A phenylalanine is the lone aromatic residue in a binding site otherwise rich in glutamates and small side chains. The site spans helices and loops of a bacterial DinB superfamily protein, the target for a 64-residue minibinder.

Target sequence: MTIQEHLAQHLRQVHFGGNWTGVDLKSKLEDLPWQQATSRDRSSHSIATLVFHINYYVSAVAKVFEGGPLDAHDRDSFNSPPIRSREAWNALLENTWAEAELLAGLIEQMPENQLWETFVSETYGTYYRNIAGLVEHCHYHLGQIALIRNQIENTRSADD

Starting binder sequence: SDEAKFWYAFRELLKGLKKGGEFSPEKLKEYREILETFIKNEPDSEFLEFAKKYLSDVRLYESQ

Co-folded model of the target and the binder:
Amino acid sequence: MTIQEHLAQHLRQVHFGGNWTGVDLKSKLEDLPWQQATSRDRSSHSIATLVFHINYYVSAVAKVFEGGPLDAHDRDSFNSPPIRSREAWNALLENTWAEAELLAGLIEQMPENQLWETFVSETYGTYYRNIAGLVEHCHYHLGQIALIRNQIENTRSADD
Amino acid sequence: SDEAKFWYAFRELLKGLKKGGEFSPEKLKEYREILETFIKNEPDSEFLEFAKKYLSDVRLYESQ
């Protein structure tokens, strides 16, 4: 298995399962009602906003692989379109799955020497750094999503 | 409604993504026209900037 195939596998696994943690985005999200996904409690971000945020950077990196510019701004990365229905929530999820697989396919087909080339500019470092960082970012926010899920479930199991 | 028109446009674009990012020139033209019409007719929509972003994506795919 090449380095590119391993990186693509990590990206797929954080989304779809089989990673070392035993937790993935799809299992945590696809049975979650949209009202719970958009609920904001003691967190500044809902689960839906975090999903949008994860996909925002996956999409931005995929577009660089497709020959476009890097068009990513942190303040916009949380600016999710309103989710007010099951259909809207499912559309966000389905898009997230499709873009993750698109990028994984692009990564596994990339030339190995490209891993060590500059990604966009020297400020961003290599392609390898940015792909690995993207996977780290997915796991970081997966942890937040899992915690919020547990908090929602614990509240619904109220003690009295 | 602008929300329904936005999610319709989004779902059409998603069909191409589900096929591994393969878009026919005819479908890309259709998506572009839907998004351009939305932007022209819904200048005050809370979905306006999202529609502009997806139009940019469609134009990128058209250039491929």
């Amino acid at each position: 298995m090449t380095i590119q195939e391993h990186l693509a596998q990590h990206l797929r696994q954080v989304h779809f399962g089989g990673n070392w943690t035993g937790v993935d985005l799809k299992s945590k999200l696809e049975d979650l009602p949209w009202q719970q996904a958009t609920s904001r409690d003691r967190s500044s971000h809902s689960i839906a906003t975090l999903v949008f945020h994860i996909n925002y950077y996956v999409s931005a990196v995929a577009k660089v692989f497709e020959g476009g510019p890097l068009d990513a701004h942190d303040r916009d990365s949380f600016n999710s379109p309103p989710i007010r229905s099951r259909e809207a929530w499912n559309a966000l999820l389905e898009n997230t799955w499709a873009e993750a697989e698109l990028l994984a396919g692009l990564i596994e087909q990339m030339p190995e020497n490209q891993l060590w080339e500059t990604f966009v500019s020297e400020t961003y470092g290599t392609y390898y750094r940015n792909i690995a960082g993207l996977v780290e970012h997915c796991h970081y926010h997966l942890g937040q999503i899992a915690l919020i899920r547990n908090q929602i479930e614990n509240t619904r199991s109220a003690d009295d | 409604s602008d929300e329904a028109k936005f999610w319709y446009a989004f779902r059409e674009l998603l069909k191409g993504l589900k096929k591994g990012g393969e878009f026919s020139p005819e479908k890309l033209k259709e998506y572009r026209e839907i998004l351009e019409t939305f932007i022209k007719n819904e200048p005050d929509s809370e979905f306006l900037e999202f529609a502009k972003k997806y139009l940019s994506d469609v134009r990128l795919y058209e250039s491929q």

All structures and binding effects here come from computation, not measurement. Every change is made in the binder, and each mutant is compared with the baseline, the best design up to that point.

What does E46G do, given that the binder's loop residue Glu46 rests against target Pro82 and forms a salt bridge with Arg84? It brings a large predicted loss. The model cannot place this mutant reliably, so its contacts are unknown. Glycine may cost the loop a useful acidic side chain while making it too flexible.

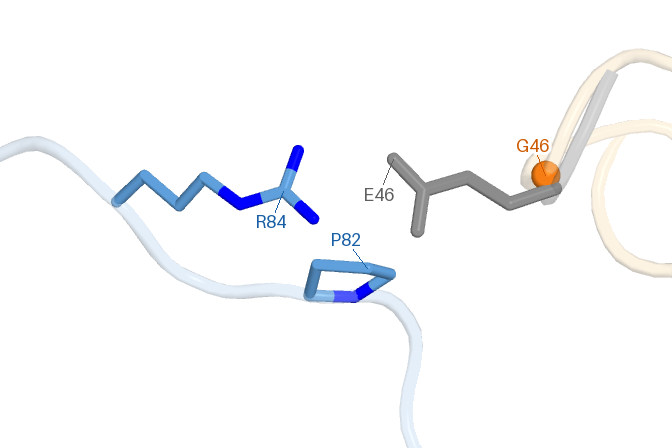
E46G laid onto the earlier design's pose, with the old side chain in gray, the new residue in orange, and target Pro82 and Arg84 in blue. In every panel, a dashed line is a polar contact in that particular model; some don't hold up in repeat predictions, and the text doesn't count them.

The binder's Phe6, in helix 1, only grazes target Pro81. How does F6P fare? The mutant is far less likely to bind, by the model, and has no dependable pose. Proline lacks the backbone hydrogen that a helix uses for bonding, so damage to helix 1 is a likelier cause than losing so light a contact.

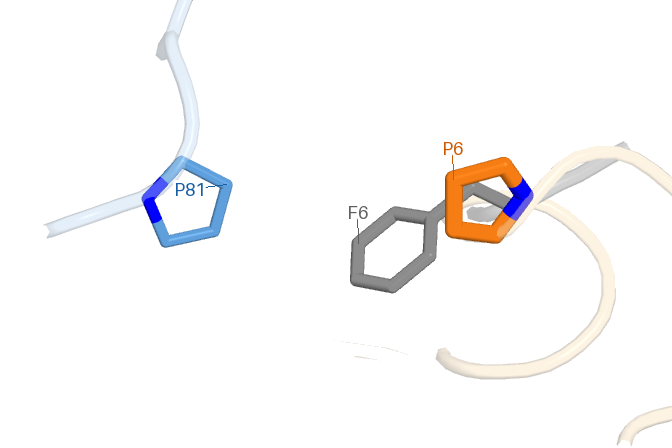
F6P beside target Pro81.

What follows from L60R, where the helix 3 leucine lies against target Lys63 and Gly68? A large loss is predicted. Arg60 touches target Ala62, Lys63 and Glu66 and forms salt bridges with Glu66 and Glu99, but binder Asp57 loses its packing and salt bridge with Lys63. The new charge pairs apparently do not repay what they displace.

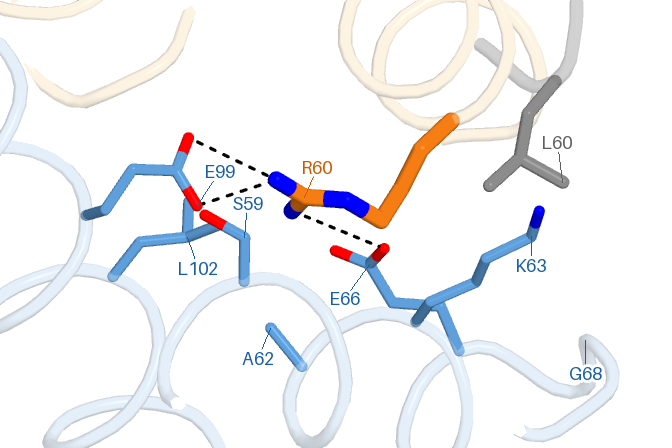
L60R among target residues including Lys63, Glu66, Gly68 and Glu99.

How does F6Y compare with the phenylalanine that brushes target Pro81? Predicted binding is about the same, and the starting design remains the baseline. Tyr6 has no consistent target contact. The pose shifts, with binder Trp7 leaving target Pro81 and Ile83 for Glu87. This tolerance suggests that position 6 matters more to the helix than to the interface.

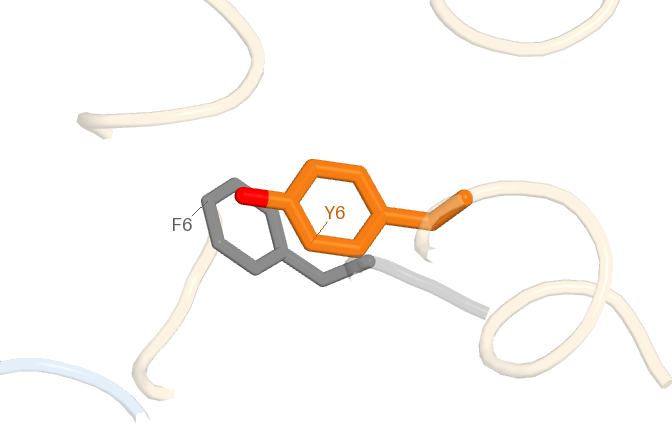
F6Y with the old binder laid onto the new pose and no target residue near enough to draw.

Binder Leu14, in helix 1, sits against target Glu94 and Asn95. What is the effect of L14T? It gives a predicted gain and becomes the baseline. Thr14 keeps both contacts and adds a hydrogen bond to Asn95, although binder Lys18 loses its hold on Glu94. A small side chain with a hydroxyl probably suits these polar neighbours better than leucine does.

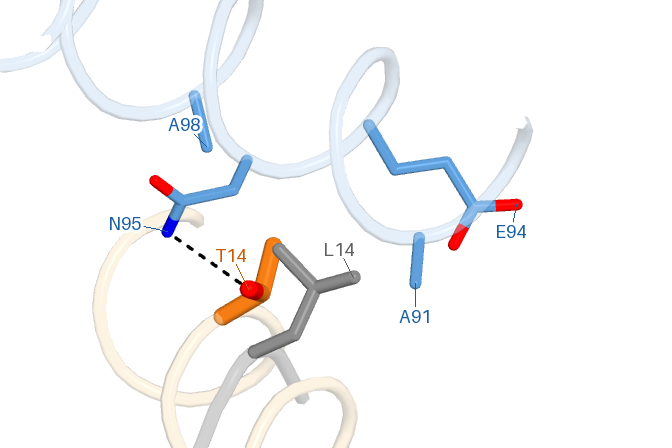
L14T with target Ala91, Glu94, Asn95 and Asn95's helical neighbour Ala98.

What happens with F47L, at a loop position that touches target Pro81 and Pro82? The prediction holds level, and the change is not kept. Leu47 meets the same two prolines, while contacts elsewhere are both gained and lost. An aliphatic side chain seems able to cover this nonpolar patch about as well as a ring.

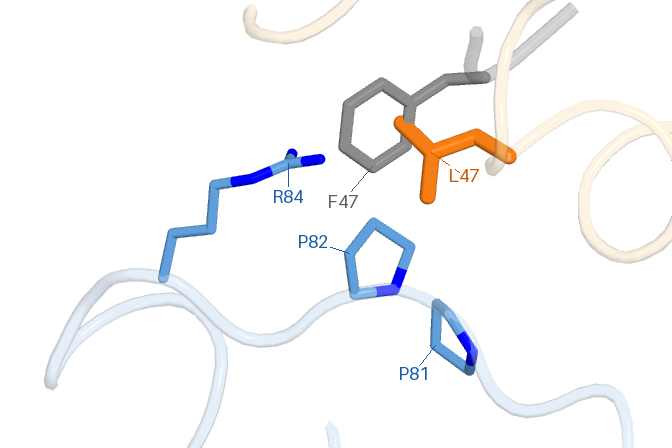
F47L near target Pro81, Pro82 and Arg84.

In helix 1, binder Trp7 nestles among target Pro81, Ile83, Ala88 and Ala91. Where does W7Y rank? It roughly ties with the baseline, so tryptophan stays. Tyr7 keeps both alanine contacts and forms a hydrogen bond to the backbone of target Pro82, which may offset the smaller ring's reduced packing.

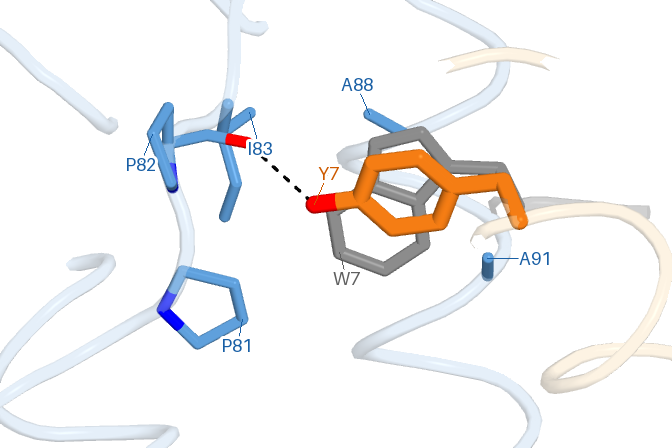
W7Y with target Pro81, Pro82, Ile83, Ala88 and Ala91.

What comes of F10S, which replaces a helix 1 ring lying on target Ala91 and Asn95? The model makes this mutant much less likely to bind. Ser10 has no lasting contact with the target, the pose moves, and binder Glu3 loses its salt bridge with target Arg84. The phenylalanine probably supplies bulk that seats helix 1 against the target helix.

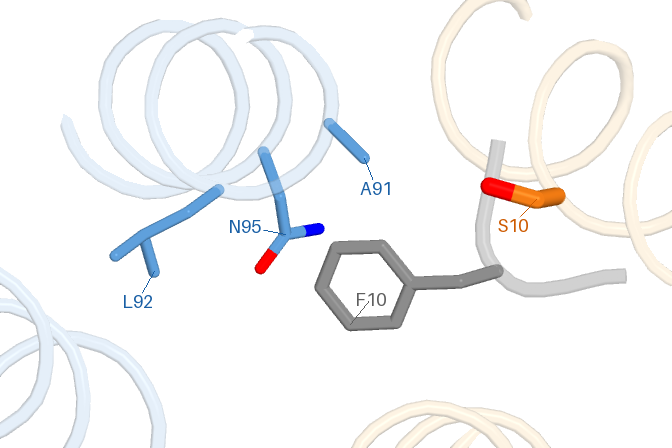
F10S opposite target Ala91, Leu92 and Asn95.

In the current baseline, binder Glu46 pairs its charge with target Arg84. How does E46W turn out? The result is a large predicted loss. As with glycine, no reliable pose emerges. Since both a tiny and a bulky neutral residue fare badly, this loop position may need acidic or polar character.

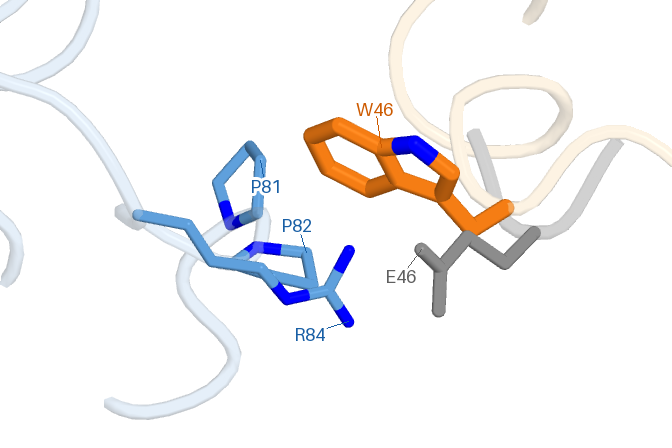
E46W laid onto the earlier design's pose, near target Pro81, Pro82 and Arg84.

Binder Asp57, in helix 3, leans on target Lys63 and forms a salt bridge with it. What does the charge reversal D57R do? The mutant is more likely to bind, by the model, and the baseline becomes L14T+D57R. Arg57 still lies against Lys63 but now forms salt bridges with target Glu66 and Glu99, and binder Lys18 regains its bridge to target Glu94. Arginine reached the same two glutamates from position 60; it may do better here because it leaves binder Leu60 in place and strands no aspartate.

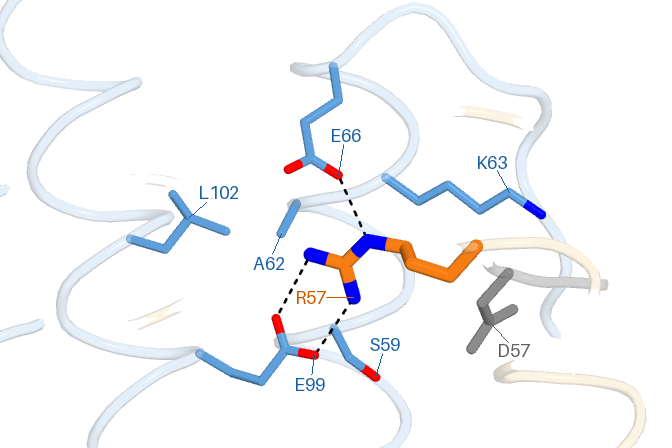
D57R among target residues including Lys63, Glu66 and Glu99.

What does W7Y do on this baseline, where the tryptophan touches target Ile83, Ala88 and Ala91? Again there is no clear predicted difference, and Trp7 is retained. Tyr7 contacts only the two alanines, which suggests that either ring covers the part of this surface that matters.

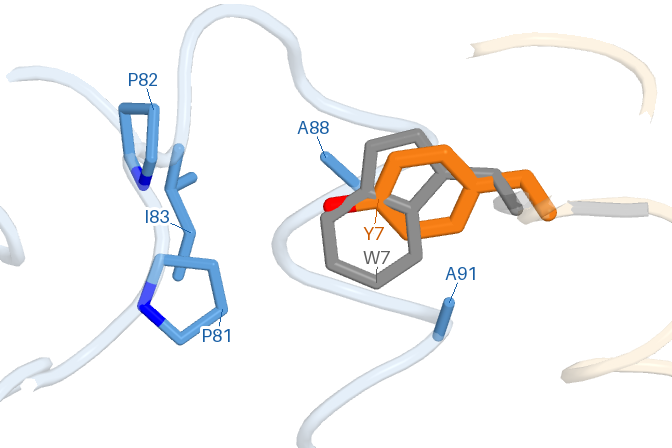
W7Y beside target residues including Ile83, Ala88 and Ala91.

The binder's terminal Gln64 forms a hydrogen bond to the backbone of target Glu66. How does Q64M fare? Modelled binding is essentially unchanged, as is the baseline. Met64 makes only a glancing contact with Glu66. A hydrogen bond at a presumably mobile chain end appears to be worth little.

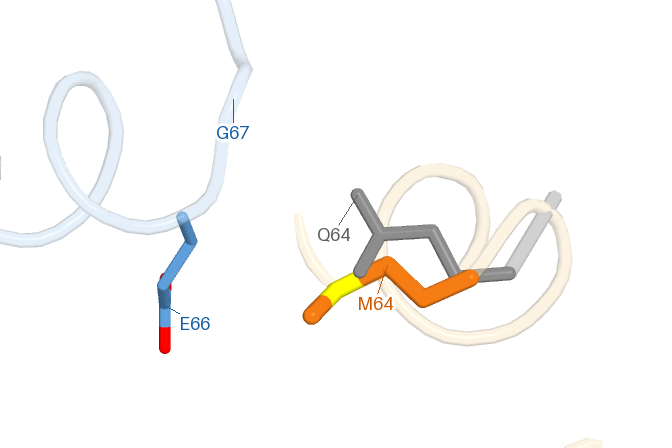
Q64M next to target Glu66 and Gly67.

What about E46D, with the loop glutamate now touching target Pro82 as well as pairing with Arg84? The two designs rank about equally, so Glu46 remains. Asp46 keeps the Pro82 contact but not the salt bridge. That bridge therefore seems dispensable on this baseline, and the glycine and tryptophan losses may instead reflect the loop's shape or overall charge.

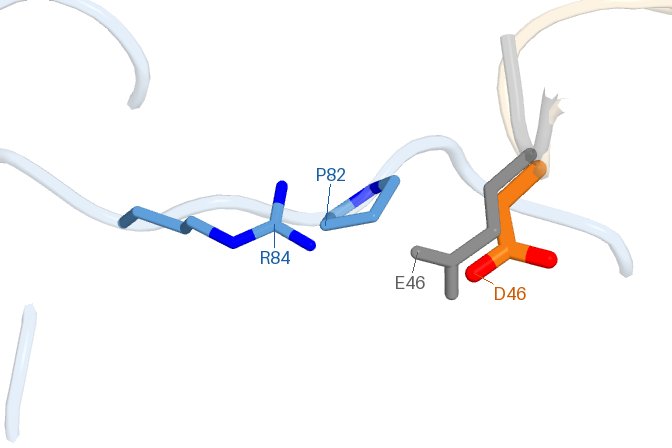
E46D with target Pro82 and Arg84.

Binder Phe47 still covers target Pro81 and Pro82 from the loop. What results from F47W? Neither a gain nor a loss is predicted, and the change is set aside. Trp47 touches target Pro81 and Ile83, while binder Trp7 loses its own Ile83 contact. The larger ring seems to redistribute packing without adding to it.

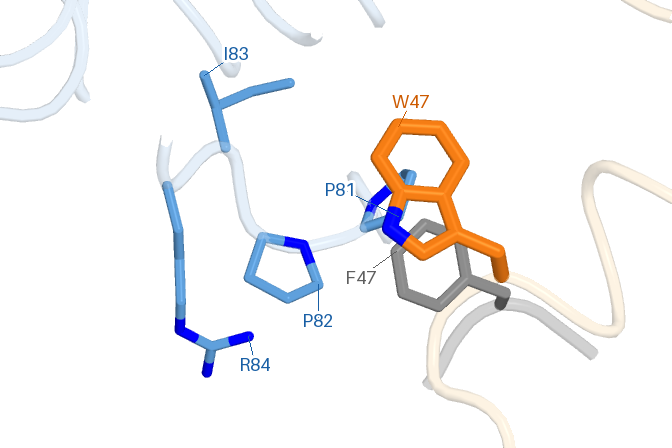
F47W alongside target Pro81, Pro82, Ile83 and Arg84.

In helix 3, binder Ser56 makes hydrogen bonds to target Lys63 and Asp71. What is the outcome of S56Y? Binding becomes far less likely, by the model. Tyr56 rests on target Pro69 and makes neither hydrogen bond. Its hydroxyl probably sits too far from the backbone to stand in for serine's, and the added packing does not appear to compensate.

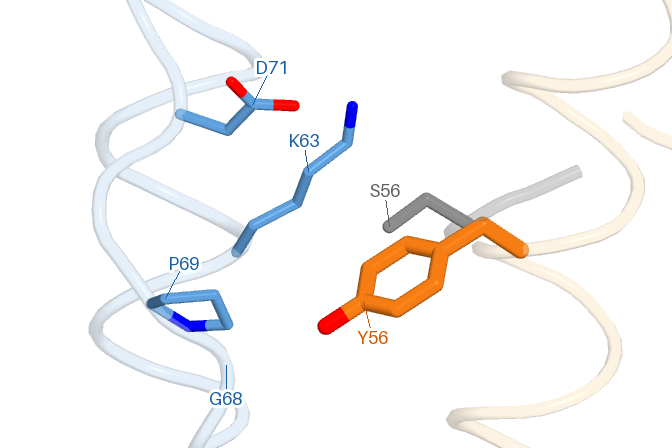
S56Y with target Lys63, Gly68, Pro69 and Asp71.

Binder Glu49, also in helix 3, lies near the like charge of target Asp76. How does E49W compare? It yields a predicted gain and is carried into the baseline. Trp49 settles against target Phe52, Pro81 and Leu92, and the pose shifts: binder Leu17 reaches target Ala98 and binder Lys18 reaches target Glu101, while binder Trp7 leaves target Ile83 and Ala88. Relief of charge repulsion and burial of a hydrophobic patch may both contribute, and this mutant cannot separate them.

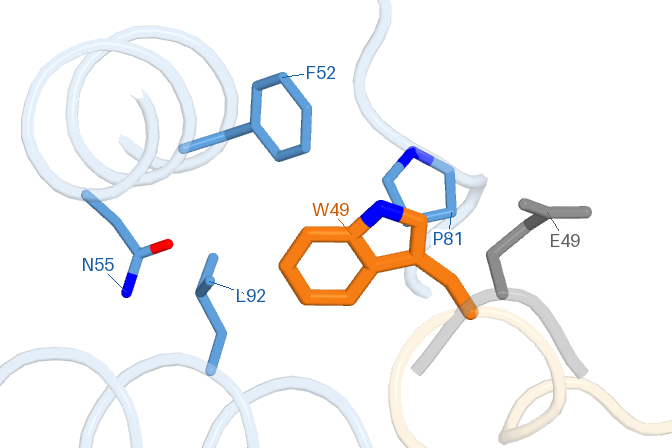
E49W with the old binder laid onto the new pose, showing target Phe52, Asn55, Pro81 and Leu92.

What does L17Y bring, with the helix 1 leucine now resting on target Ala98? The prediction stays about where it was, and leucine is kept. Tyr17 extends its contacts to target Glu99 and Leu102 as well as Ala98. The contacts do not explain why this wider reach earns nothing.

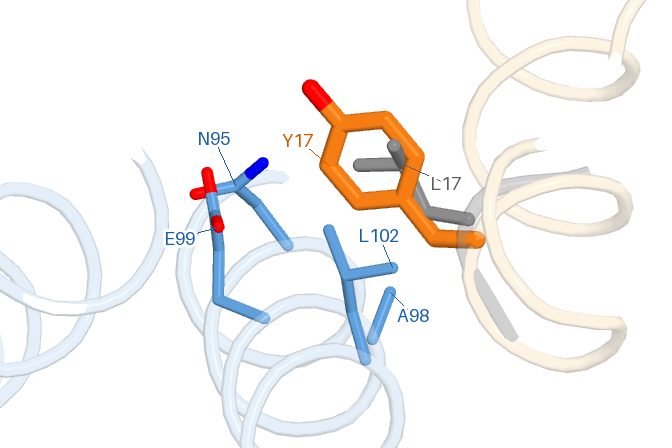
L17Y facing target Asn95, Ala98, Glu99 and Leu102.

Binder Leu60 continues to meet target Lys63 and Gly68 from helix 3. Where does L60I land? It is about as likely to bind as the baseline, by the model, and is not adopted. Ile60 keeps only the Lys63 contact, while binder Gln64 gains a hydrogen bond to the backbone of target Glu66. A nonpolar side chain of similar size seems to fit here in a way that arginine does not.

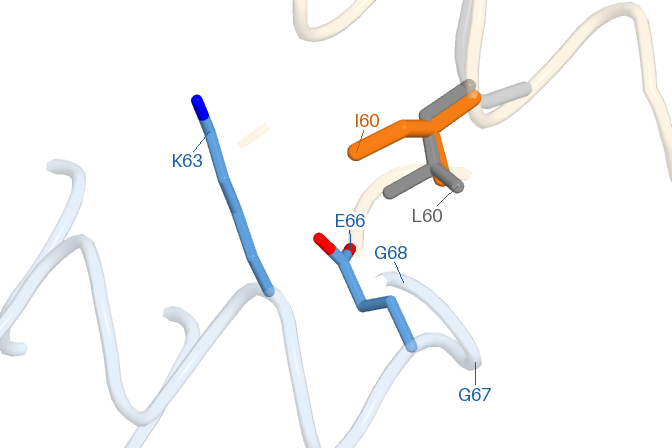
L60I with target Lys63, Glu66, Gly67 and Gly68.

The best design overall is L14T+E49W+D57R, with a large predicted gain over the start and a confidently modelled interface.

Its sequence: SDEAKFWYAFRELTKGLKKGGEFSPEKLKEYREILETFIKNEPDSEFLWFAKKYLSRVRLYESQ

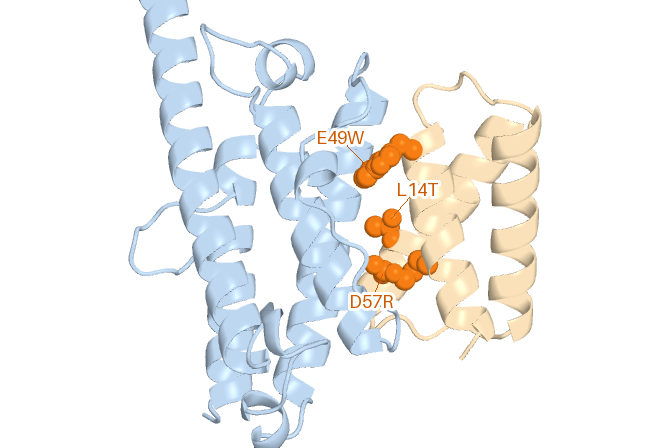
The whole final complex, with the target in pale blue, the binder in pale orange, and the side chains that differ from the start as orange spheres.

What, then, does this target want from a binder? The predictions favor an aromatic centre with well-matched polar residues around it. Binder Trp49 covers target Phe52, Pro81 and Leu92, while binder Trp7, Phe10, Phe47 and Phe50 line the target helix around Ala88 and Ala91. Position 10 appears to need its bulk, whereas position 7 accepts tyrosine and position 47 accepts leucine or tryptophan.

Around that centre, the model favors arginine at binder position 57 to pair with target Glu66 and Glu99, a small hydrogen-bonding residue at 56 for target Lys63, and leucine or isoleucine at 60. Threonine is preferred to leucine at 14, beside target Glu94, although in the final pose the hydrogen bonds to target Asn95 come from binder Lys53 and Tyr54. Position 46 does best with an acidic residue, and its glutamate ends up bonded to target Ser85.

The predictions argue against proline at binder position 6, serine at 10, glycine or tryptophan at 46, tyrosine at 56 and arginine at 60, and they disfavor leaving a glutamate at 49 near target Asp76. An added contact or salt bridge does not by itself improve predicted binding, so each is best weighed against what it displaces.